# Nanobody mutations against a DUF1877 protein

The site on this DUF1877 domain-containing protein from Pseudomonadota posed a mixed chemical problem: methionines and aromatic rings lay among acidic and polar groups on helices and loops. A nanobody had to cover the nonpolar surface without burying charges unpaired. All structures and binding outcomes here were computed, not measured.

Target sequence: MSMTLWLNIRDDETYESNGEDHSAVFYLQEPLDALADKLNVTPLSAFYDDTDVRYNMDETGEFDDAEEGWPASAANWFPAEAVLSSVSVILDHLQTNPEALTTTDGWKQEDVIEDLTDFKSELERAAAQSKTVHLCIVM

Starting nanobody: QLQLVESGGGLVQAGGSLRLSCTASGSTLFMGWFRQGPGKEREFVASINFLRGTTYYVDSVKGRFTISRDNAKNTLYLQMNSLKSEDTAVYYCAALAIEDGEAYFHWGKGTRVTVSS

In silico complex, binder last:
């Protein structure tokens, strides 16, 4: 099964998503969490949200309309500043320390750097507006 | 492959209580409970994020059901109080995990709960 992470930015009872996949961060979750611990920052998996998975595995049809999605109140949200803090520290470390991340055959440290660079750009915008966000697990 | 073993189902009178357990054979990112009643679609019941401990419940069980975890044992619990006949269902444990660069969403075989009037 293919899975990825999207950054969602909360807007009252709905959310904004640009639909960009960040699969390297998702599939390298264990080594990234180990790195976050080494760097004394909150691991990125602490900001994951499973609402989309929960609603997709629900068969009642209550939230089947993809255009409407699920309400923001069904999910967990975190200050964009908190997520940005962890992303920035991890990204800076990876950019200055080649081979710092234990990787698998499918994903390289540069793929993670690309994903985190995109997250950082969006998080800076969200943090400037004091918004809340999460890293949405998307199937 | 991740294995999930449920237990704790049974027959109980309305107003009664049951406690379900689900043990995972390895680490998970999230675990939850779903249920499927006779002739009904499978519906979400409750879930917990294994890193943060954040819990979610479907509205029909809020205040009656409590989900909890024991991270050291990779075990998920569902305490079901004030049971009603509409809670009759097969309850399935579900988990999301990443292992060796692959994502797995896995279902247990289910445990039957029957609530008699």
């Amino acid at each position: 099964m293919s899975m990825t992470l999207w950054l969602n930015i909360r807007d009252d009872e709905t959310y904004e998503s640009n639909g960009e996949d960040h699969s390297a961060v998702f599939y390298l979750q264990e080594p990234l969490d180990a790195l976050a611990d080494k760097l004394n920052v909150t691991p990125l998996s602490a900001f994951y949200d499973d609402t989309d998975v929960r609603y997709n595995m629900d068969e009642t049809g209550e939230f089947d309309d993809a255009e409407e999605g699920w309400p923001a109140s069904a999910a967990n949200w975190f200050p964009a500043e908190a997520v940005l803090s962890s992303v920035s520290v991890i990204l800076d470390h990876l950019q200055t320390n080649p081979e710092a991340l234990t990787t698998t055959d499918g994903w390289k440290q540069e793929d993670v750097i690309e994903d985190l660079t995109d997250f950082k750009s969006e998080l800076e915008r969200a943090a400037a507006q004091s918004k809340t966000v999460h890293l949405c697990i998307v199937m | 492959q991740l294995q999930l073993v449920e237990s704790g189902g049974g027959l109980v009178q309305a107003g009664g209580s049951l406690r379900l357990s689900c043990t995972a054979s390895g680490s998970t990112l999230f675990m939850g409970w779903f249920r499927q009643g006779p002739g009904k679609e499978r519906e979400f019941v409750a879930s917990i994020n294994f890193l943060r401990g954040t819990t979610y419940y479907v509205d029909s069980v809020k205040g009656r059901f409590t989900i909890s975890r024991d991270n050291a044992k990779n075990t998920l619990y569902l305490q079901m109080n004030s049971l009603k006949s509409e809670d009759t269902a097969v309850y399935y444990c579900a988990a999301l995990a990443i292992e060796d660069g692959e994502a797995y969403f896995h279902w247990g075989k289910g445990t039957r709960v029957t609530v008699s009037s």

Residues are numbered sequentially along each chain, not by an antibody scheme. All mutations were in the binder.

## Trial 1: L51S, R52E and T54S

Binder L51 lay against target S45 and A46, R52 against target A46 and F78, and T54 against target N76. Together, the mutations ranked higher than the start and were kept. S51 still touched target A46, E52 made little contact, and S54 hydrogen-bonded to target N76. Binder R42 and N49 also gained hydrogen bonds to the target backbone. These bonds may have helped, but no mutation could be credited alone.

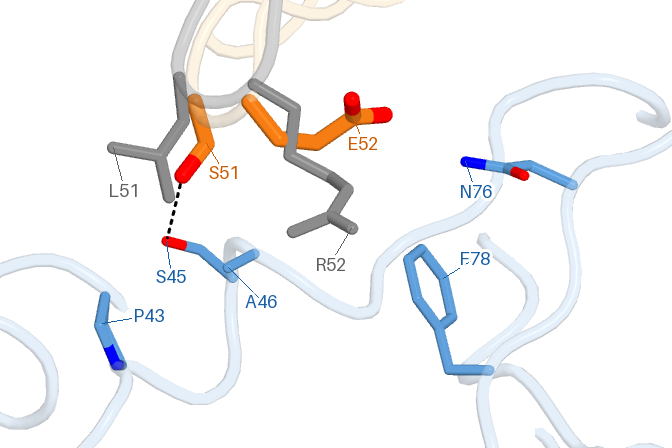
R52E and L51S (old side chains gray, new orange) beside target S45, A46, N76 and F78 (blue). These views use one predicted model apiece and draw its polar contacts as dashes; some don't hold up in repeat predictions, and the text doesn't count them.

## Trial 2: S47L and F105Y

Binder S47 grazed target D50 and R54, while F105 rested on target V53 and M57. By the model, this variant was far less likely to bind than the best design so far, and it was dropped. No reliable pose emerged. Leucine beside charges, or a hydroxyl in a nonpolar contact, could have been responsible.

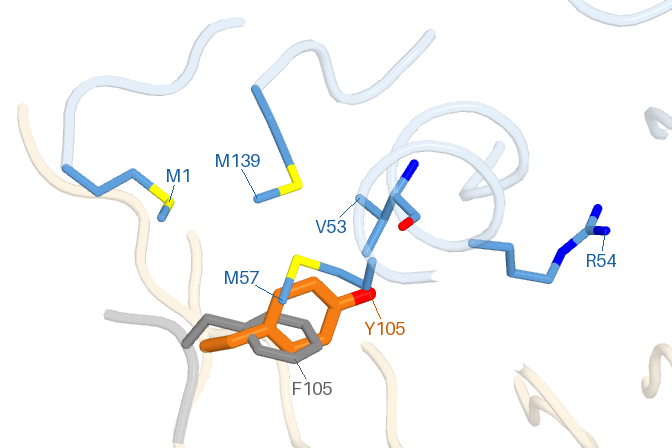
F105Y, laid onto the earlier design's pose, near target V53 and M57.

## Trial 3: E52Q, L96K and F105W

Binder E52 brushed target A46 and N76, L96 contacted target M3 and I137, and F105 met target V53 and M57. The set was predicted to be strongly deleterious and was discarded. Its placement was uncertain, but burying lysine or fitting a larger ring may have been costly.

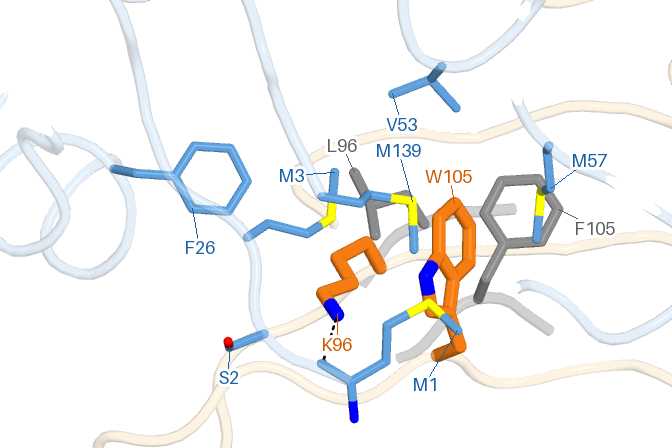
F105W and L96K near target M3, V53 and M57.

## Trial 4: S54Y

Binder S54 hydrogen-bonded to target N76. Tyrosine was predicted to be neutral, so serine stayed. The ring lay against target N76 and F78, apparently trading a hydrogen bond for packing of similar value.

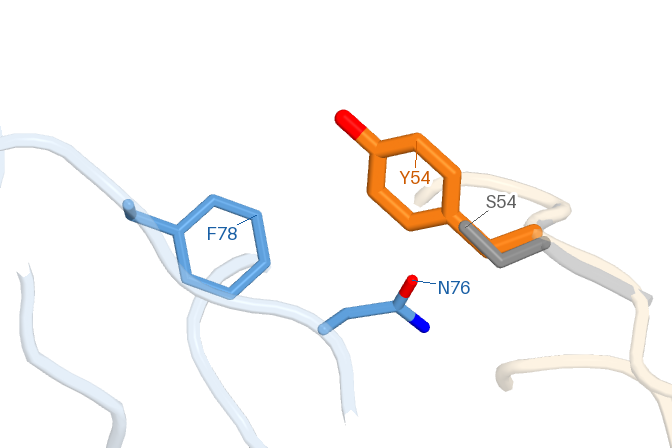
S54Y beside target N76 and F78.

## Trial 5: A103L and F105L

Binder A103 shared a backbone hydrogen bond with target M1 and touched target M3, F26 and Y27. F105 covered target V53 and M57. The pair ranked far lower and was set aside. No dependable structure resulted; leucine may have crowded position 103 or poorly replaced the flat ring at 105.

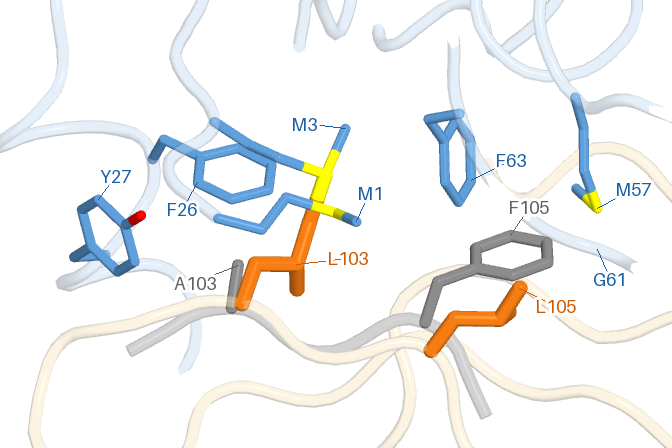
A103L and F105L near target M3, F26, Y27 and M57.

## Trial 6: S51V

Binder S51 touched target A46. Valine was predicted to stabilize the complex and was carried forward. It reached target S45 as well as A46, probably covering more surface than serine. The starting leucine had reached both too, but the two were never compared directly.

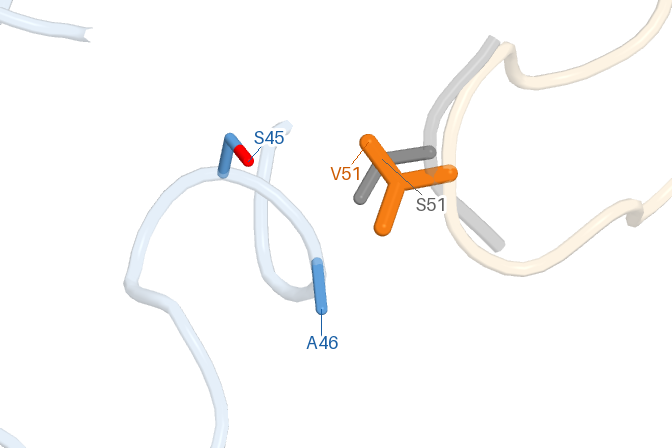
S51V beside target S45 and A46.

## Trial 7: V51I and A103I

Binder V51 sat on target S45 and A46, while A103 bonded to the target M1 backbone and touched target M3 and Y27. The mutations were predicted to destabilize the complex greatly and were not kept. The model could not place this binder reliably. As in trial 5, crowding at 103 was plausible but unproven.

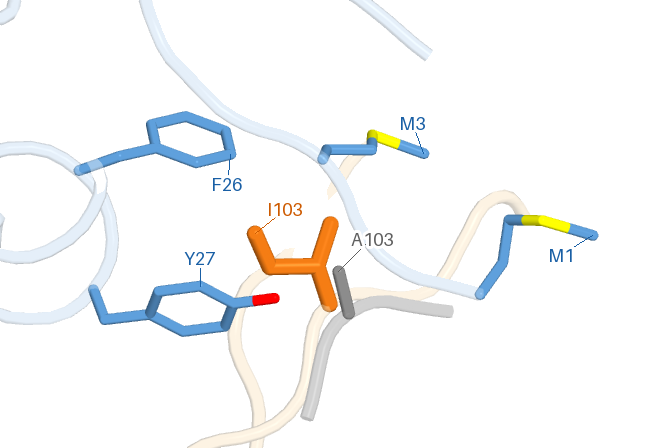
A103I among target M1, M3, F26 and Y27.

## Trial 8: N49F

Binder N49 hydrogen-bonded to the backbone of target Y48. Phenylalanine alone made the design far less likely to bind, by the model, so asparagine stayed. No trustworthy pose was found. The ring could not supply that bond and may also have been too bulky.

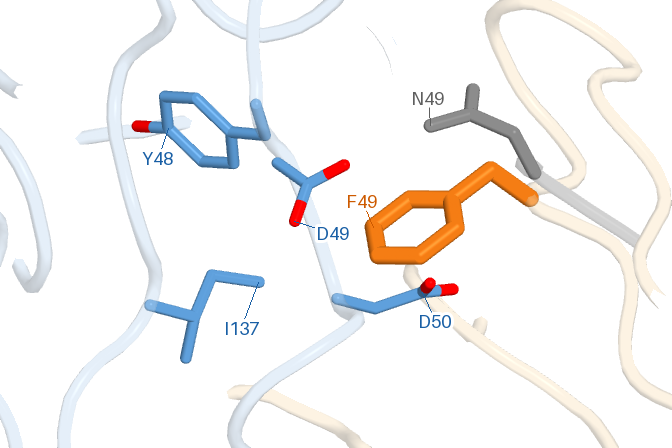
N49F, laid onto the earlier design's pose, near target Y48, D49 and D50.

## Trial 9: F30K, I98L and E102V

Binder F30 lay across target D50, V53 and R54, I98 met target F26 and Y27, and E102 skimmed target M1 and Y27. The variant ranked far lower and was dropped. Its contacts were unresolved, though losing the ring or reshaping residue 98 could have disrupted nonpolar packing.

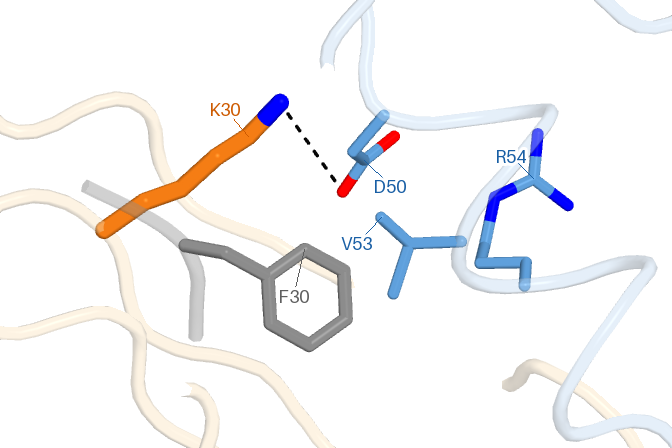
F30K beside target D50, V53 and R54.

## Trial 10: S47T and V51K

Binder S47 scarcely reached target D50 and R54, and V51 contacted target S45 and A46. The pair ranked about level with the best design so far and was not adopted. T47 hydrogen-bonded to target D50, while K51 kept valine's contacts and formed a salt bridge with target D33. The cost of desolvating these groups, plus a lost bond from binder E52 to target N76, may have offset the gains.

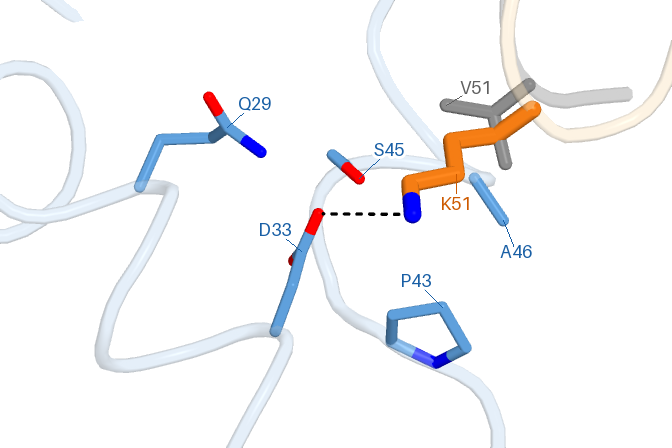
V51K near target D33, S45 and A46.

## Trial 11: F30M and I98P

Binder F30 covered target D50, V53 and R54, and I98 leaned on target F26 and Y27. The mutations were predicted to be highly deleterious and were discarded. No clear binding mode emerged. Methionine may have replaced the ring poorly, or proline may have distorted its loop.

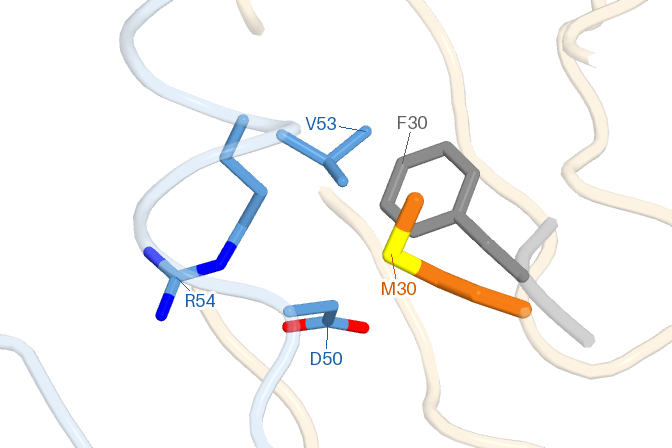
F30M, laid onto the earlier design's pose, near target D50, V53 and R54.

## Trial 12: F30R, E52N and F105L

Binder F30 contacted target D50, V53 and R54, and F105 target V53 and M57. E52 now hydrogen-bonded to target N76 and touched target F78. This combination ranked far lower and was abandoned. The pose was uncertain, but removing both rings around target V53 was a plausible cause.

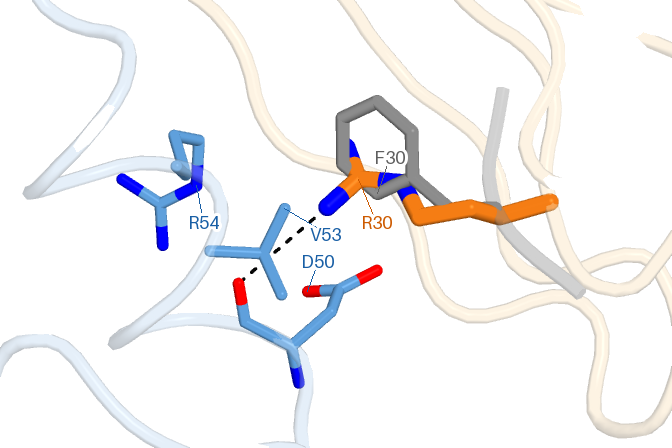
F30R beside target D50, V53 and R54.

## Trial 13: S47R, I48V and S54L

Binder S47 grazed target D50 and R54, I48 had no consistent target contact, and S54 bonded to target N76. The model judged the variant much less likely to bind, and it was dropped. It had no reliable placement. Since position 54 had tolerated tyrosine, suspicion fell more on the bulky arginine near target R54.

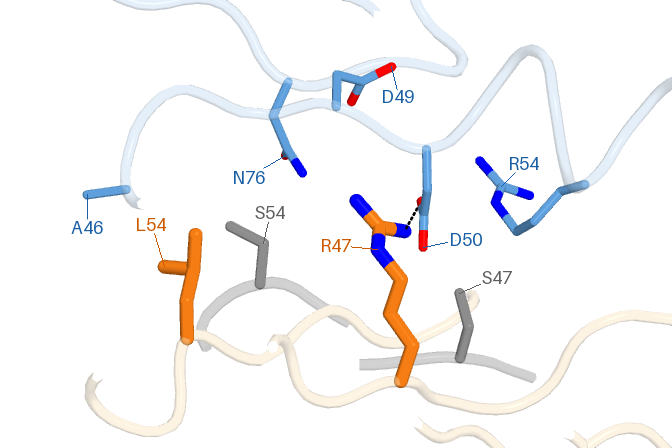
S47R and S54L near target D50, R54 and N76.

## Trial 14: Y56L

Binder Y56 rested on target R54 and hydrogen-bonded to the target N76 backbone. Leucine was predicted to be beneficial and was kept. It contacted target R54, A75 and N76. A closer fit may have outweighed losing the bonds to target N76 from both Y56 and E52 of the binder.

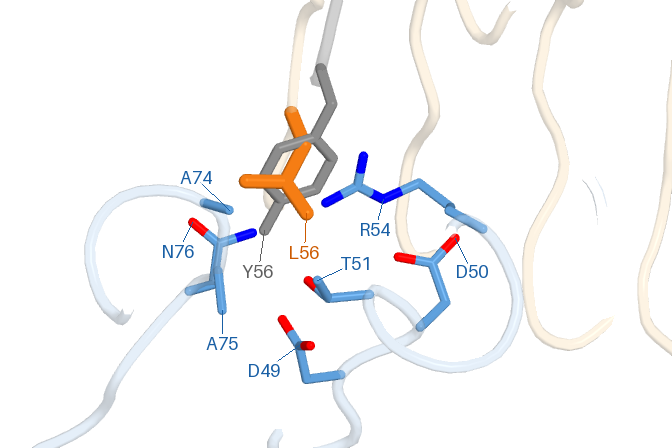
Y56L near target R54, A75 and N76.

## Trial 15: S47D and S54Y

In the best design so far, binder S47 hydrogen-bonded to target D50, and S54 to target N76. The pair was predicted to stabilize the complex and was carried forward. D47 formed a salt bridge with target R54, despite the like charge of target D50 nearby, and binder Y54 lay on target F78. Binder R42 lost its bonds to target E59. Tyrosine's earlier neutrality suggested that aspartate contributed, although the background had changed.

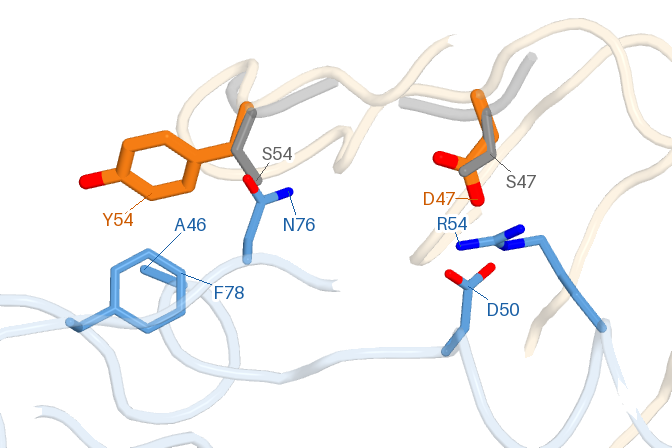
S47D and S54Y near target D50, R54, N76 and F78.

## Trial 16: E52S and Y54S

Binder E52 touched target A46, and Y54 touched target F78. The two serines ranked higher and were kept. S52 still met target A46, while S54 only brushed target N76 and F78. These contacts did not explain the gain, though shedding a negative charge near an acidic target may have helped.

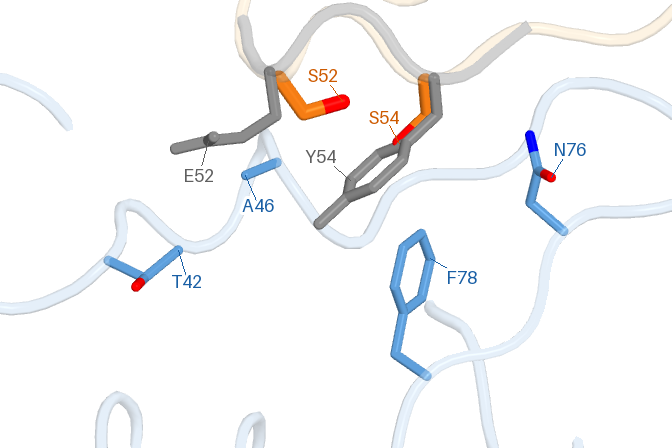
Y54S and E52S near target A46, N76 and F78.

## S47D, L51V, R52S, T54S and Y56L together

The best design overall, from trial 16, carried these five mutations. It ranked far higher than the start, and its interface was modelled with confidence.

Final nanobody: QLQLVESGGGLVQAGGSLRLSCTASGSTLFMGWFRQGPGKEREFVADINFVSGSTLYVDSVKGRFTISRDNAKNTLYLQMNSLKSEDTAVYYCAALAIEDGEAYFHWGKGTRVTVSS

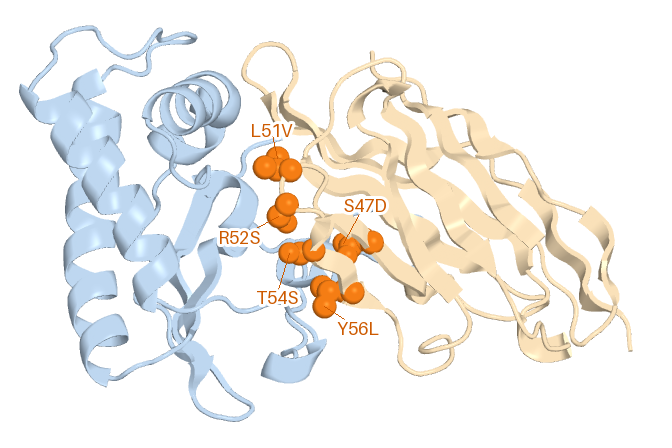
The final complex, with the target pale blue, the binder pale orange and side chains that differ from the start as orange spheres.

## What the predictions favored

The predictions favored keeping the binder's nonpolar contacts: phenylalanine at 30 against target Y48, D49, D50 and I137; leucine at 96 against target M3, V53 and I137; isoleucine at 98 and a small alanine at 103 against target F26 and Y27; and phenylalanine at 105 against target V53, M57 and F63. Every variant altering these ranked far lower, though each carried several mutations, so individual requirements remained inferences. Asparagine was favored at 49, where it bonded to the target backbone, at S45 in the final model.

Around these, the predictions favored valine at binder position 51, leucine at 56 and serines at 52 and 54. Position 47 accepted short polar or acidic side chains, although aspartate's salt bridge was absent from the final model. Extra polar bonds did not guarantee a higher rank. The changes to avoid were an aromatic ring at 49 and, less certainly, bulk at 47 or 103, positive charge at 30 or 96, and replacement of binder F30, I98 or F105.